# Side-chain mutations in a minibinder against a DUF3806 domain-containing protein

The target is a DUF3806 domain-containing protein from Herpetosiphonaceae.

Target sequence: MSQQQNIVAGLEHLAQHFVRSVQSQLGIELEYNHVAVKWLNTYIEQIRPNYEPEQVPPNLVQSLGAFLGACIIANYGGRWGHEHESNDWGIALPVQGGDIWVYPFNKVYKHIAAGEEHSVRMFYEAIPNLIDPSRNWGGPQDIELTT

Starting binder sequence: SMLERLKGEFFDFVLEEREKEGKSPDLFDLMKMSEEELERYAKKFFKKVKKKYGFSDEEEKRFYEEVYNYFKGIFVQQ

Predicted structure:
Amino acid sequence: MSQQQNIVAGLEHLAQHFVRSVQSQLGIELEYNHVAVKWLNTYIEQIRPNYEPEQVPPNLVQSLGAFLGACIIANYGGRWGHEHESNDWGIALPVQGGDIWVYPFNKVYKHIAAGEEHSVRMFYEAIPNLIDPSRNWGGPQDIELTT
Amino acid sequence: SMLERLKGEFFDFVLEEREKEGKSPDLFDLMKMSEEELERYAKKFFKKVKKKYGFSDEEEKRFYEEVYNYFKGIFVQQ
Repeated sequence: MSQQQNIVAGLEHLAQHFVRSVQSQLGIELEYNHVAVKWLNTYIEQIRPNYEPEQVPPNLVQSLGAFLGACIIANYGGRWGHEHESNDWGIALPVQGGDIWVYPFNKVYKHIAAGEEHSVRMFYEAIPNLIDPSRNWGGPQDIELTT
Repeated sequence: SMLERLKGEFFDFVLEEREKEGKSPDLFDLMKMSEEELERYAKKFFKKVKKKYGFSDEEEKRFYEEVYNYFKGIFVQQ
């Protein structure tokens, strides 16, 4: 397996580990779906007061971001990848004319560190508009600017 | 399948063991694991699961090789 394929397999296992941990510790059965993303948004809101931006644990971001990414892939498609230009791991969402990249790890970090204006739920719910730009609402533009 | 269950359980086991050892459970730190470290985790894990699932010696050997080689590809730099 290539190094990228190995990292993708690791991310998939990490997402499954998170699901099993939540079941074990909280008794909540998560699946990779819209309801789980709503739960994740509430969970982040509950825990984020505990962290200064410099103190957000990297493994927390990785676990939550891997789970959010699994939800995106399961419901909207795409694949994990490393985007050369940004030098970051994200999800390539295939669209006409190429890929649109979204970055669930960065979104999780921003939601924890900077607050609900960076909501993982709003990010997730905007993805259908990124994939189908023929829809006539303006919300997805904020997400398409991933800088 | 039993193999897929063991893969998930082994992954969880490694994270738990590294936490007990005071090591970071960060995925990228896991991917710097030596073959020697992976072998220690695999041997310890398979002692527990042989008893848990009642594996024969032959079943344990096959599952050990499959799980070990799978995670060698993920955790150990080639």

Every structure and every effect on binding described here is computed, not measured.

## Round 1. Position 12

With histidine in place of Asp12, the binder likely ranks below the starting design, which serves as the template. In the binder's first helix, Asp12 lies against target His17, hydrogen-bonds to it and forms a salt bridge with target Arg20. The variant cannot be placed reliably, but histidine lacks the negative charge that the salt bridge requires.

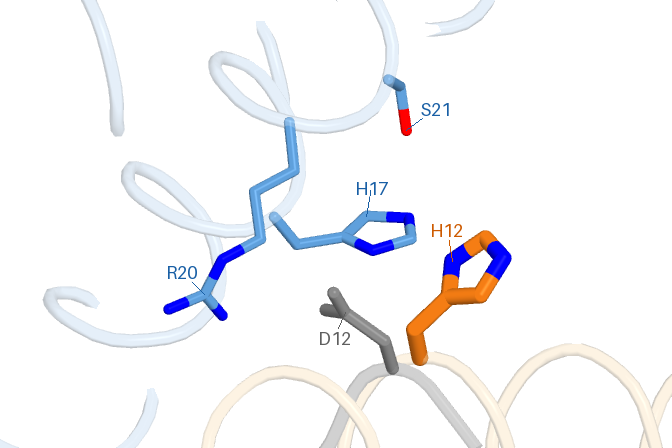
Histidine (orange) in place of binder Asp12 (gray), with target His17, Arg20 and Ser21 (blue). Only one of the repeated predictions is pictured each time, with dashes for its possible hydrogen bonds; some don't hold up in repeat predictions, and the text doesn't count them.

## Round 2. Position 28

In the variant with isoleucine in place of Phe28, predicted binding is weaker than in the template. Phe28, in the binder's second helix, rests against target Ile7 and Gln62. No dependable arrangement emerges for the variant, whose smaller, branched side chain may cover this surface less well.

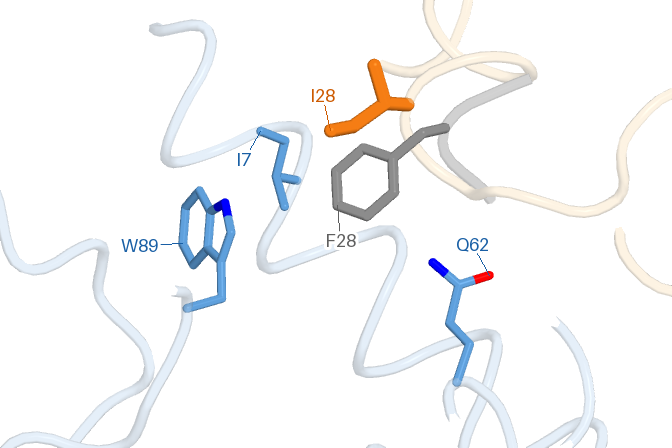
Isoleucine in place of binder Phe28, beside target Ile7, Gln62 and Trp89.

## Round 3. Position 71

Tyrosine in place of Phe71, assessed against the target, gives a large loss in computed affinity. Phe71 meets target His13 from the binder's fourth helix. The variant's contacts are uncertain, but tyrosine adds only a hydroxyl, which suggests that the site lacks the room or a polar partner for it.

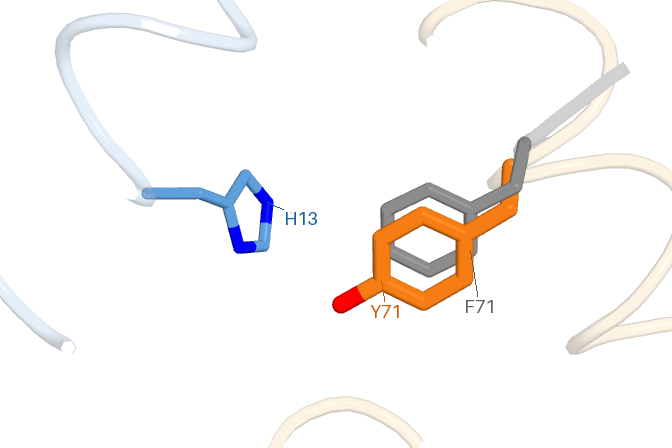
Tyrosine in place of binder Phe71, beside target His13.

## Round 4. Position 27

With valine in place of Leu27, the binder is expected to rank below the template. Leu27, in the binder's second helix, nestles against target Gly10 and Leu11 while its backbone hydrogen-bonds to target Gln62. The variant has no trustworthy bound model, though valine may be too short to fill the space over the glycine.

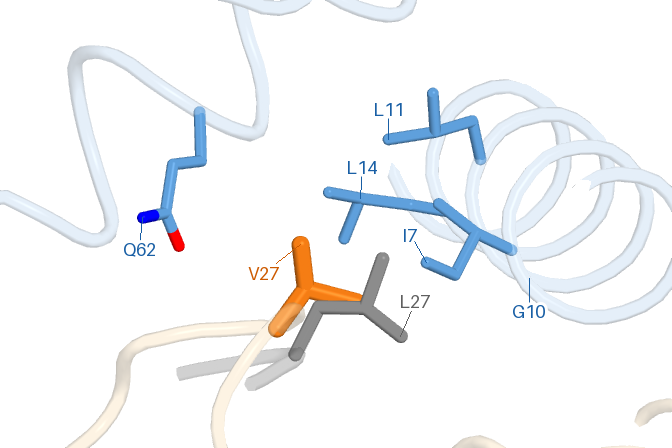
Valine in place of binder Leu27, near target Gly10, Leu11 and Gln62.

## Round 5. Position 12

In the variant with tryptophan in place of Asp12, modelled binding is far weaker than in the template. Its position on the target is unresolved. A bulky, neutral ring cannot keep aspartate's salt bridge to target Arg20, and it may also crowd target His17.

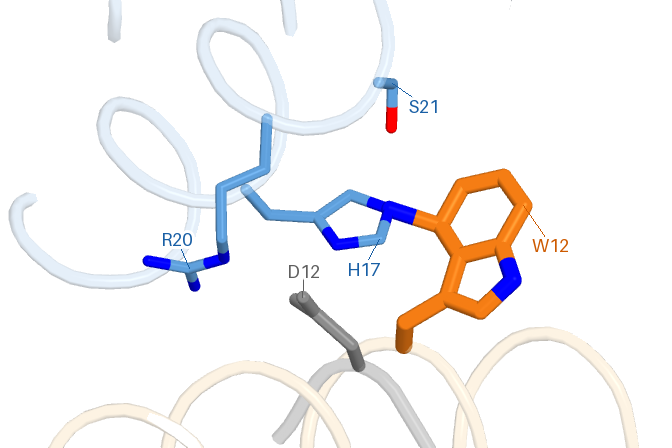
Tryptophan in place of binder Asp12, with target His17, Arg20 and Ser21.

## Round 6. Position 12

Glutamate in place of Asp12 brings a large predicted loss in affinity, and no reliable complex. The charge is retained, so charge alone cannot explain the preference for aspartate. Its shorter reach plausibly lets the carboxylate engage target His17 and Arg20 together. The contacts do not explain why glutamate fares worse than histidine.

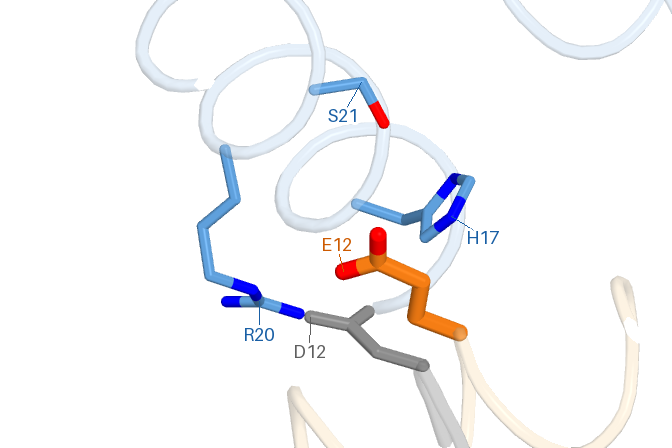
Glutamate in place of binder Asp12, near target His17, Arg20 and Ser21.

## Round 7. Position 27

With methionine in place of Leu27, the binder likely falls below the template. Methionine is also hydrophobic, but longer and more flexible, and its contacts cannot be assigned. Taken with valine, it suggests that the surface at target Gly10 and Leu11 selects for leucine's shape.

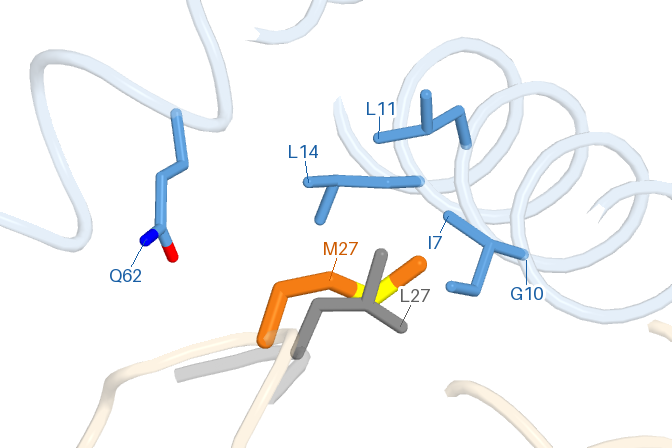
Methionine in place of binder Leu27, beside target Gly10, Leu11 and Gln62.

## Round 8. Position 70

In the variant with glutamate in place of Tyr70, predicted binding is stronger than in the template. Tyr70, in the binder's fourth helix, both leans on target His13 and hydrogen-bonds to it. Glutamate gives up the packing but keeps a hydrogen bond, and its carboxylate may be a better partner for the histidine than a neutral hydroxyl is. This variant becomes the template.

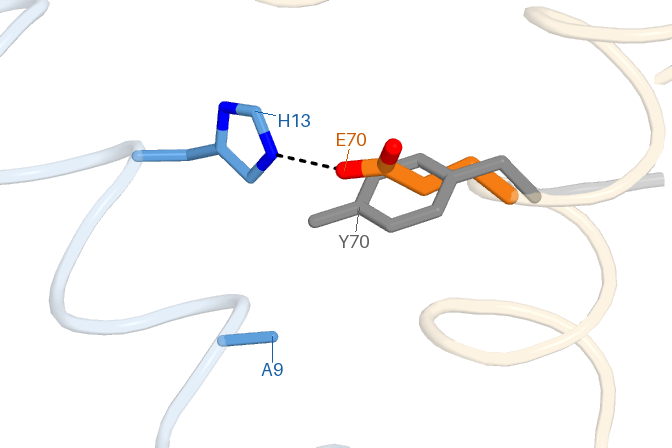
Glutamate in place of binder Tyr70, with target Ala9 and His13.

## Round 9. Position 11

Alanine in place of Phe11, evaluated against the target, shows a large loss in computed affinity. From the binder's first helix, Phe11 lies across target His13, Leu14 and His17. The variant cannot be positioned with confidence, but reducing the side chain to a methyl group presumably leaves a gap against this target helix.

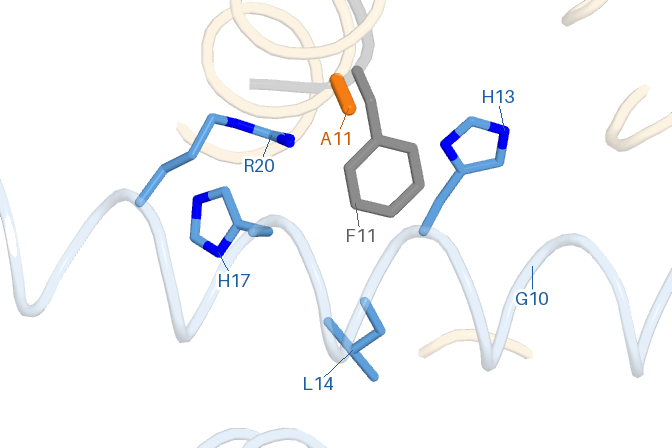
Alanine in place of binder Phe11, facing target His13, Leu14 and His17.

## Round 10. Position 11

With isoleucine in place of Phe11, the binder likely ranks far below the template. How it would sit on the target is unclear. Isoleucine supplies hydrophobic bulk, but probably cannot reproduce the broad, flat face that phenylalanine offers to target His13, Leu14 and His17.

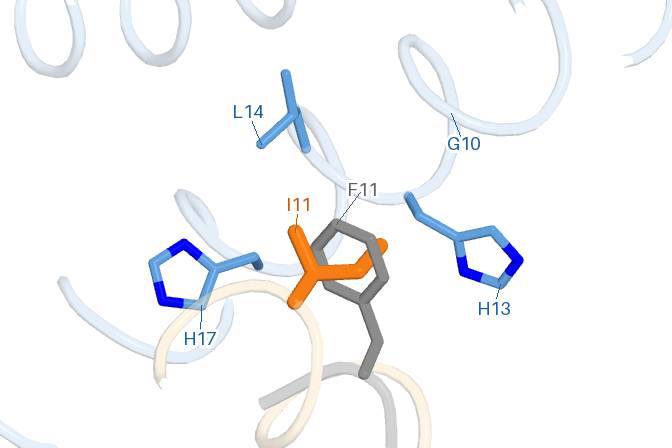
Isoleucine in place of binder Phe11, beside target His13, Leu14 and His17.

## Round 11. Position 11

In the variant with tyrosine in place of Phe11, the computed association is far weaker than in the template, and its geometry is uncertain. An aromatic ring is therefore not sufficient. The added hydroxyl may clash, or be buried without a partner, near target His13, Leu14 and His17.

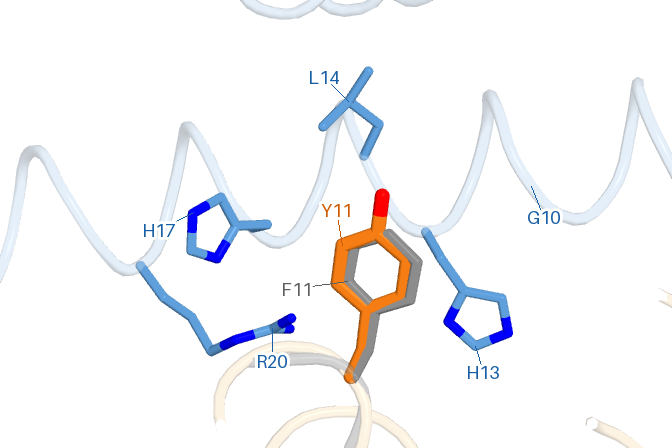
Tyrosine in place of binder Phe11, laid onto the template's pose, with target His13, Leu14 and His17.

## Round 12. Position 71

Tyrosine in place of Phe71, now in the template carrying Glu70, again gives a large predicted loss in affinity. Phenylalanine touches target His13, whereas the variant yields no credible placement. The apparent intolerance of the hydroxyl thus persists after the neighbouring binder residue changes.

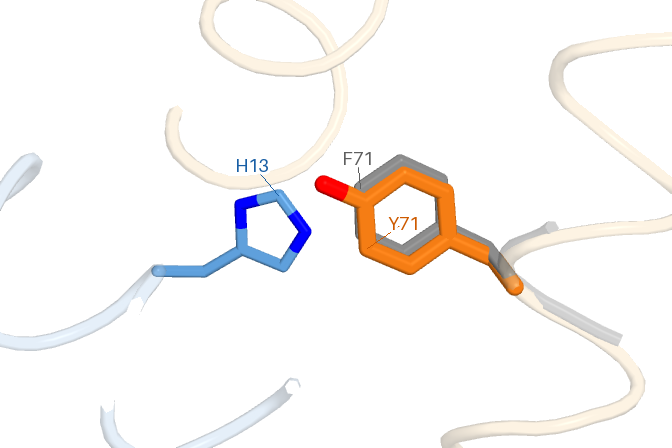
Tyrosine in place of binder Phe71, next to target His13.

## Round 13. Position 11

With aspartate in place of Phe11, the binder is expected to rank far below the template. No bound arrangement is well supported. The mutation removes the ring that covers target His13, Leu14 and His17, and introduces a charge that is probably costly to bury beside the leucine.

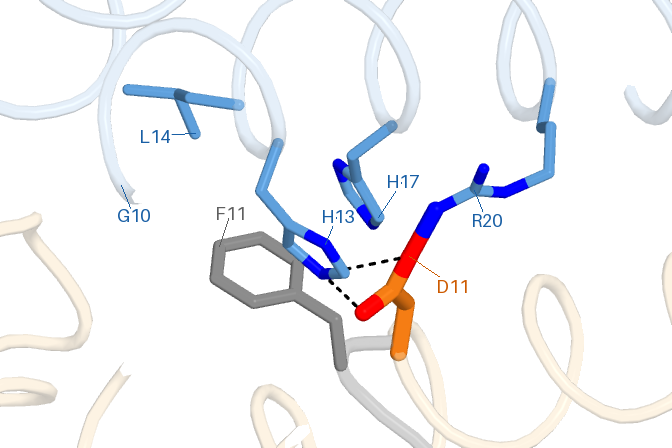
Aspartate in place of binder Phe11, near target His13, Leu14 and His17.

## Round 14. Position 27

In the variant with isoleucine in place of Leu27, modelled binding is far weaker than in the template, with contacts left undetermined. Isoleucine matches leucine in size but, like valine, branches next to the backbone. This may spoil the fit against target Gly10 and Leu11, or disturb the backbone hydrogen bond to target Gln62.

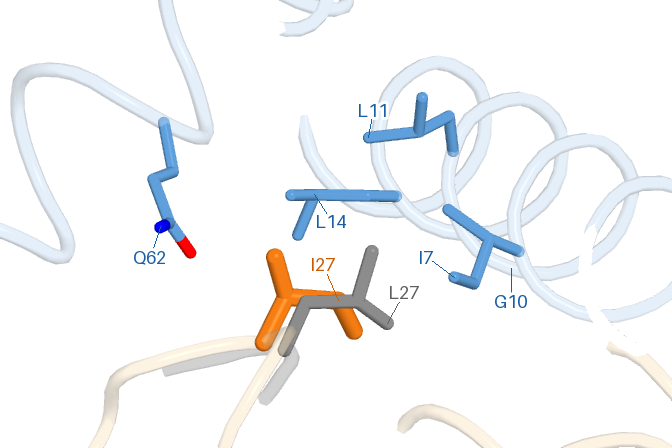
Isoleucine in place of binder Leu27, with target Gly10, Leu11 and Gln62.

## Round 15. Position 25

Threonine in place of Pro25, assessed against the target, gives a large gain in predicted affinity. Pro25, in the loop before the binder's second helix, simply rests against target Asn59, whereas threonine hydrogen-bonds to it. Contacts seen in the starting design also return: binder Asp26 hydrogen-bonds to target Gln62, and binder Phe28 meets target Ile7. Releasing proline's backbone constraint may help the whole segment settle. Thr25 joins Glu70 in the template.

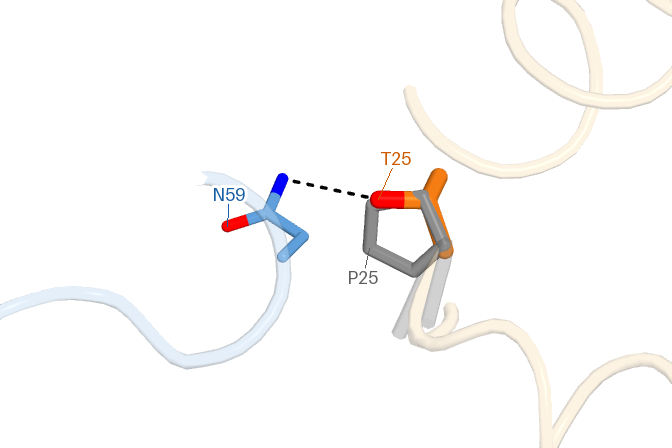
Threonine in place of binder Pro25, beside target Asn59.

## Round 16. Position 26

With leucine in place of Asp26, the binder likely ranks above the template. This loop position exchanges a hydrogen bond to target Gln62 for packing against target Pro58, Asn59 and Gln62. Binder Thr25 loses its hydrogen bond to Asn59 but makes one through its backbone to Gln62, and binder Leu27 now reaches target Leu14. The broader packing plausibly outweighs the lost polar contacts, and Leu26 is carried forward.

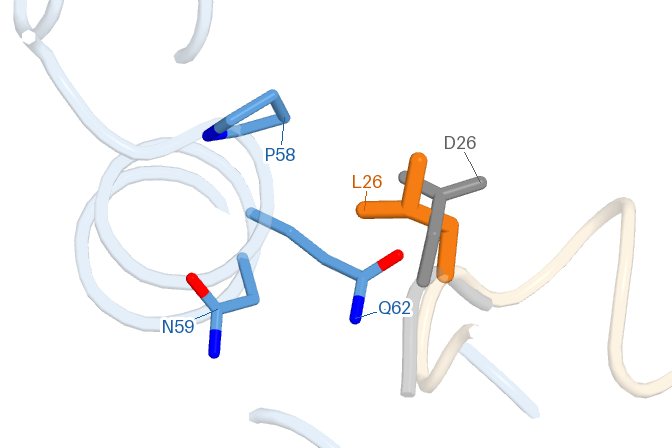
Leucine in place of binder Asp26, with target Pro58, Asn59 and Gln62.

## Round 17. Position 8

In the variant with aspartate in place of Gly8, predicted binding is weaker than in the template. Gly8, in the binder's first helix, makes a backbone hydrogen bond to target Arg20. Aspartate keeps it and adds packing and a salt bridge with the same arginine, so the contacts do not explain the loss. One possibility is repulsion from binder Asp12, which already pairs with Arg20.

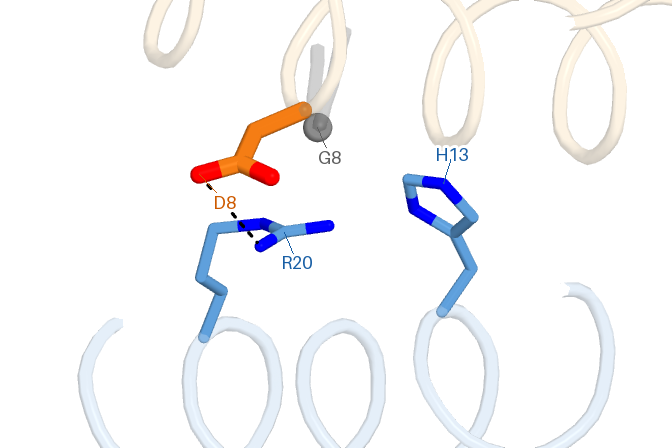
Aspartate in place of binder Gly8, near target His13 and Arg20.

## Round 18. Position 28

Leucine in place of Phe28 leaves computed affinity about unchanged. In the current template, Phe28 lies against target Ile7 and Trp89. Leucine only grazes Ile7, but binder Leu27 gains contact with that residue and may compensate. Isoleucine's earlier loss could reflect its different branching or the different template. Phe28 is retained.

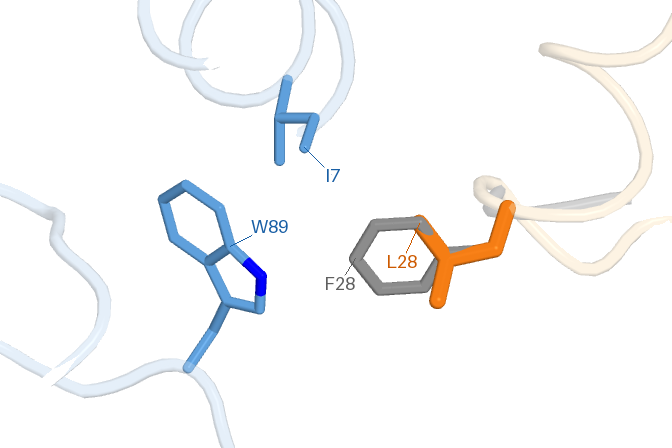
Leucine in place of binder Phe28, beside target Ile7 and Trp89.

## What the predictions favor

The best design is the template from round 16, with threonine in place of Pro25, leucine in place of Asp26 and glutamate in place of Tyr70. It is predicted to bind far better than the starting design, and its interface is modelled with confidence.

Final binder sequence: SMLERLKGEFFDFVLEEREKEGKSTLLFDLMKMSEEELERYAKKFFKKVKKKYGFSDEEEKRFYEEVYNEFKGIFVQQ

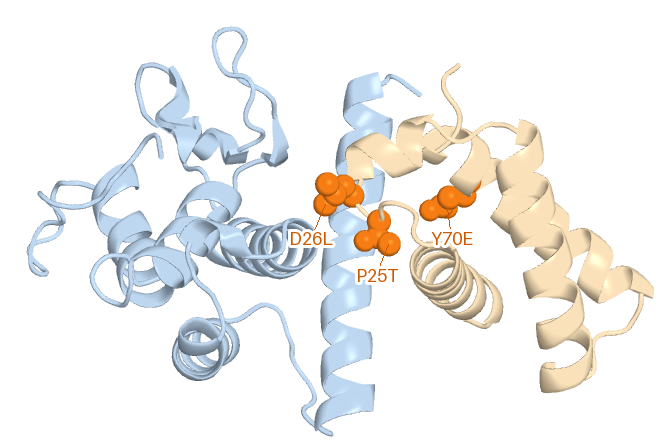
The final complex, with the target in pale blue, the binder in pale orange and the mutated side chains Thr25, Leu26 and Glu70 as orange spheres.

Along the target helix bearing Gly10, His13, His17 and Arg20, the predictions favor closely fitted side chains: phenylalanine at binder positions 11 and 71, the short acid aspartate at 12, and leucine at 27. Every replacement tried at these positions lowers predicted affinity. At binder position 70, glutamate is preferred to tyrosine as a hydrogen-bond partner for target His13.

Near target Pro58, Asn59 and Gln62, the models favor a binder loop with threonine at 25 and hydrophobic leucine at 26, over proline and aspartate respectively. Binder position 28 accepts phenylalanine or leucine beside target Ile7. Binder Leu15, Met31, Gly73 and Ile74 also contact the target, but their preferences are untested.

The predictions argue against an added ring hydroxyl at binder position 11 or 71, a smaller side chain at 11, a longer acid or a ring at 12, altered length or branching at 27, and aspartate at 8. Isoleucine at 28 is also disfavored in the starting design. Against this target, neither chemical similarity nor an extra contact is a safe guide to predicted affinity.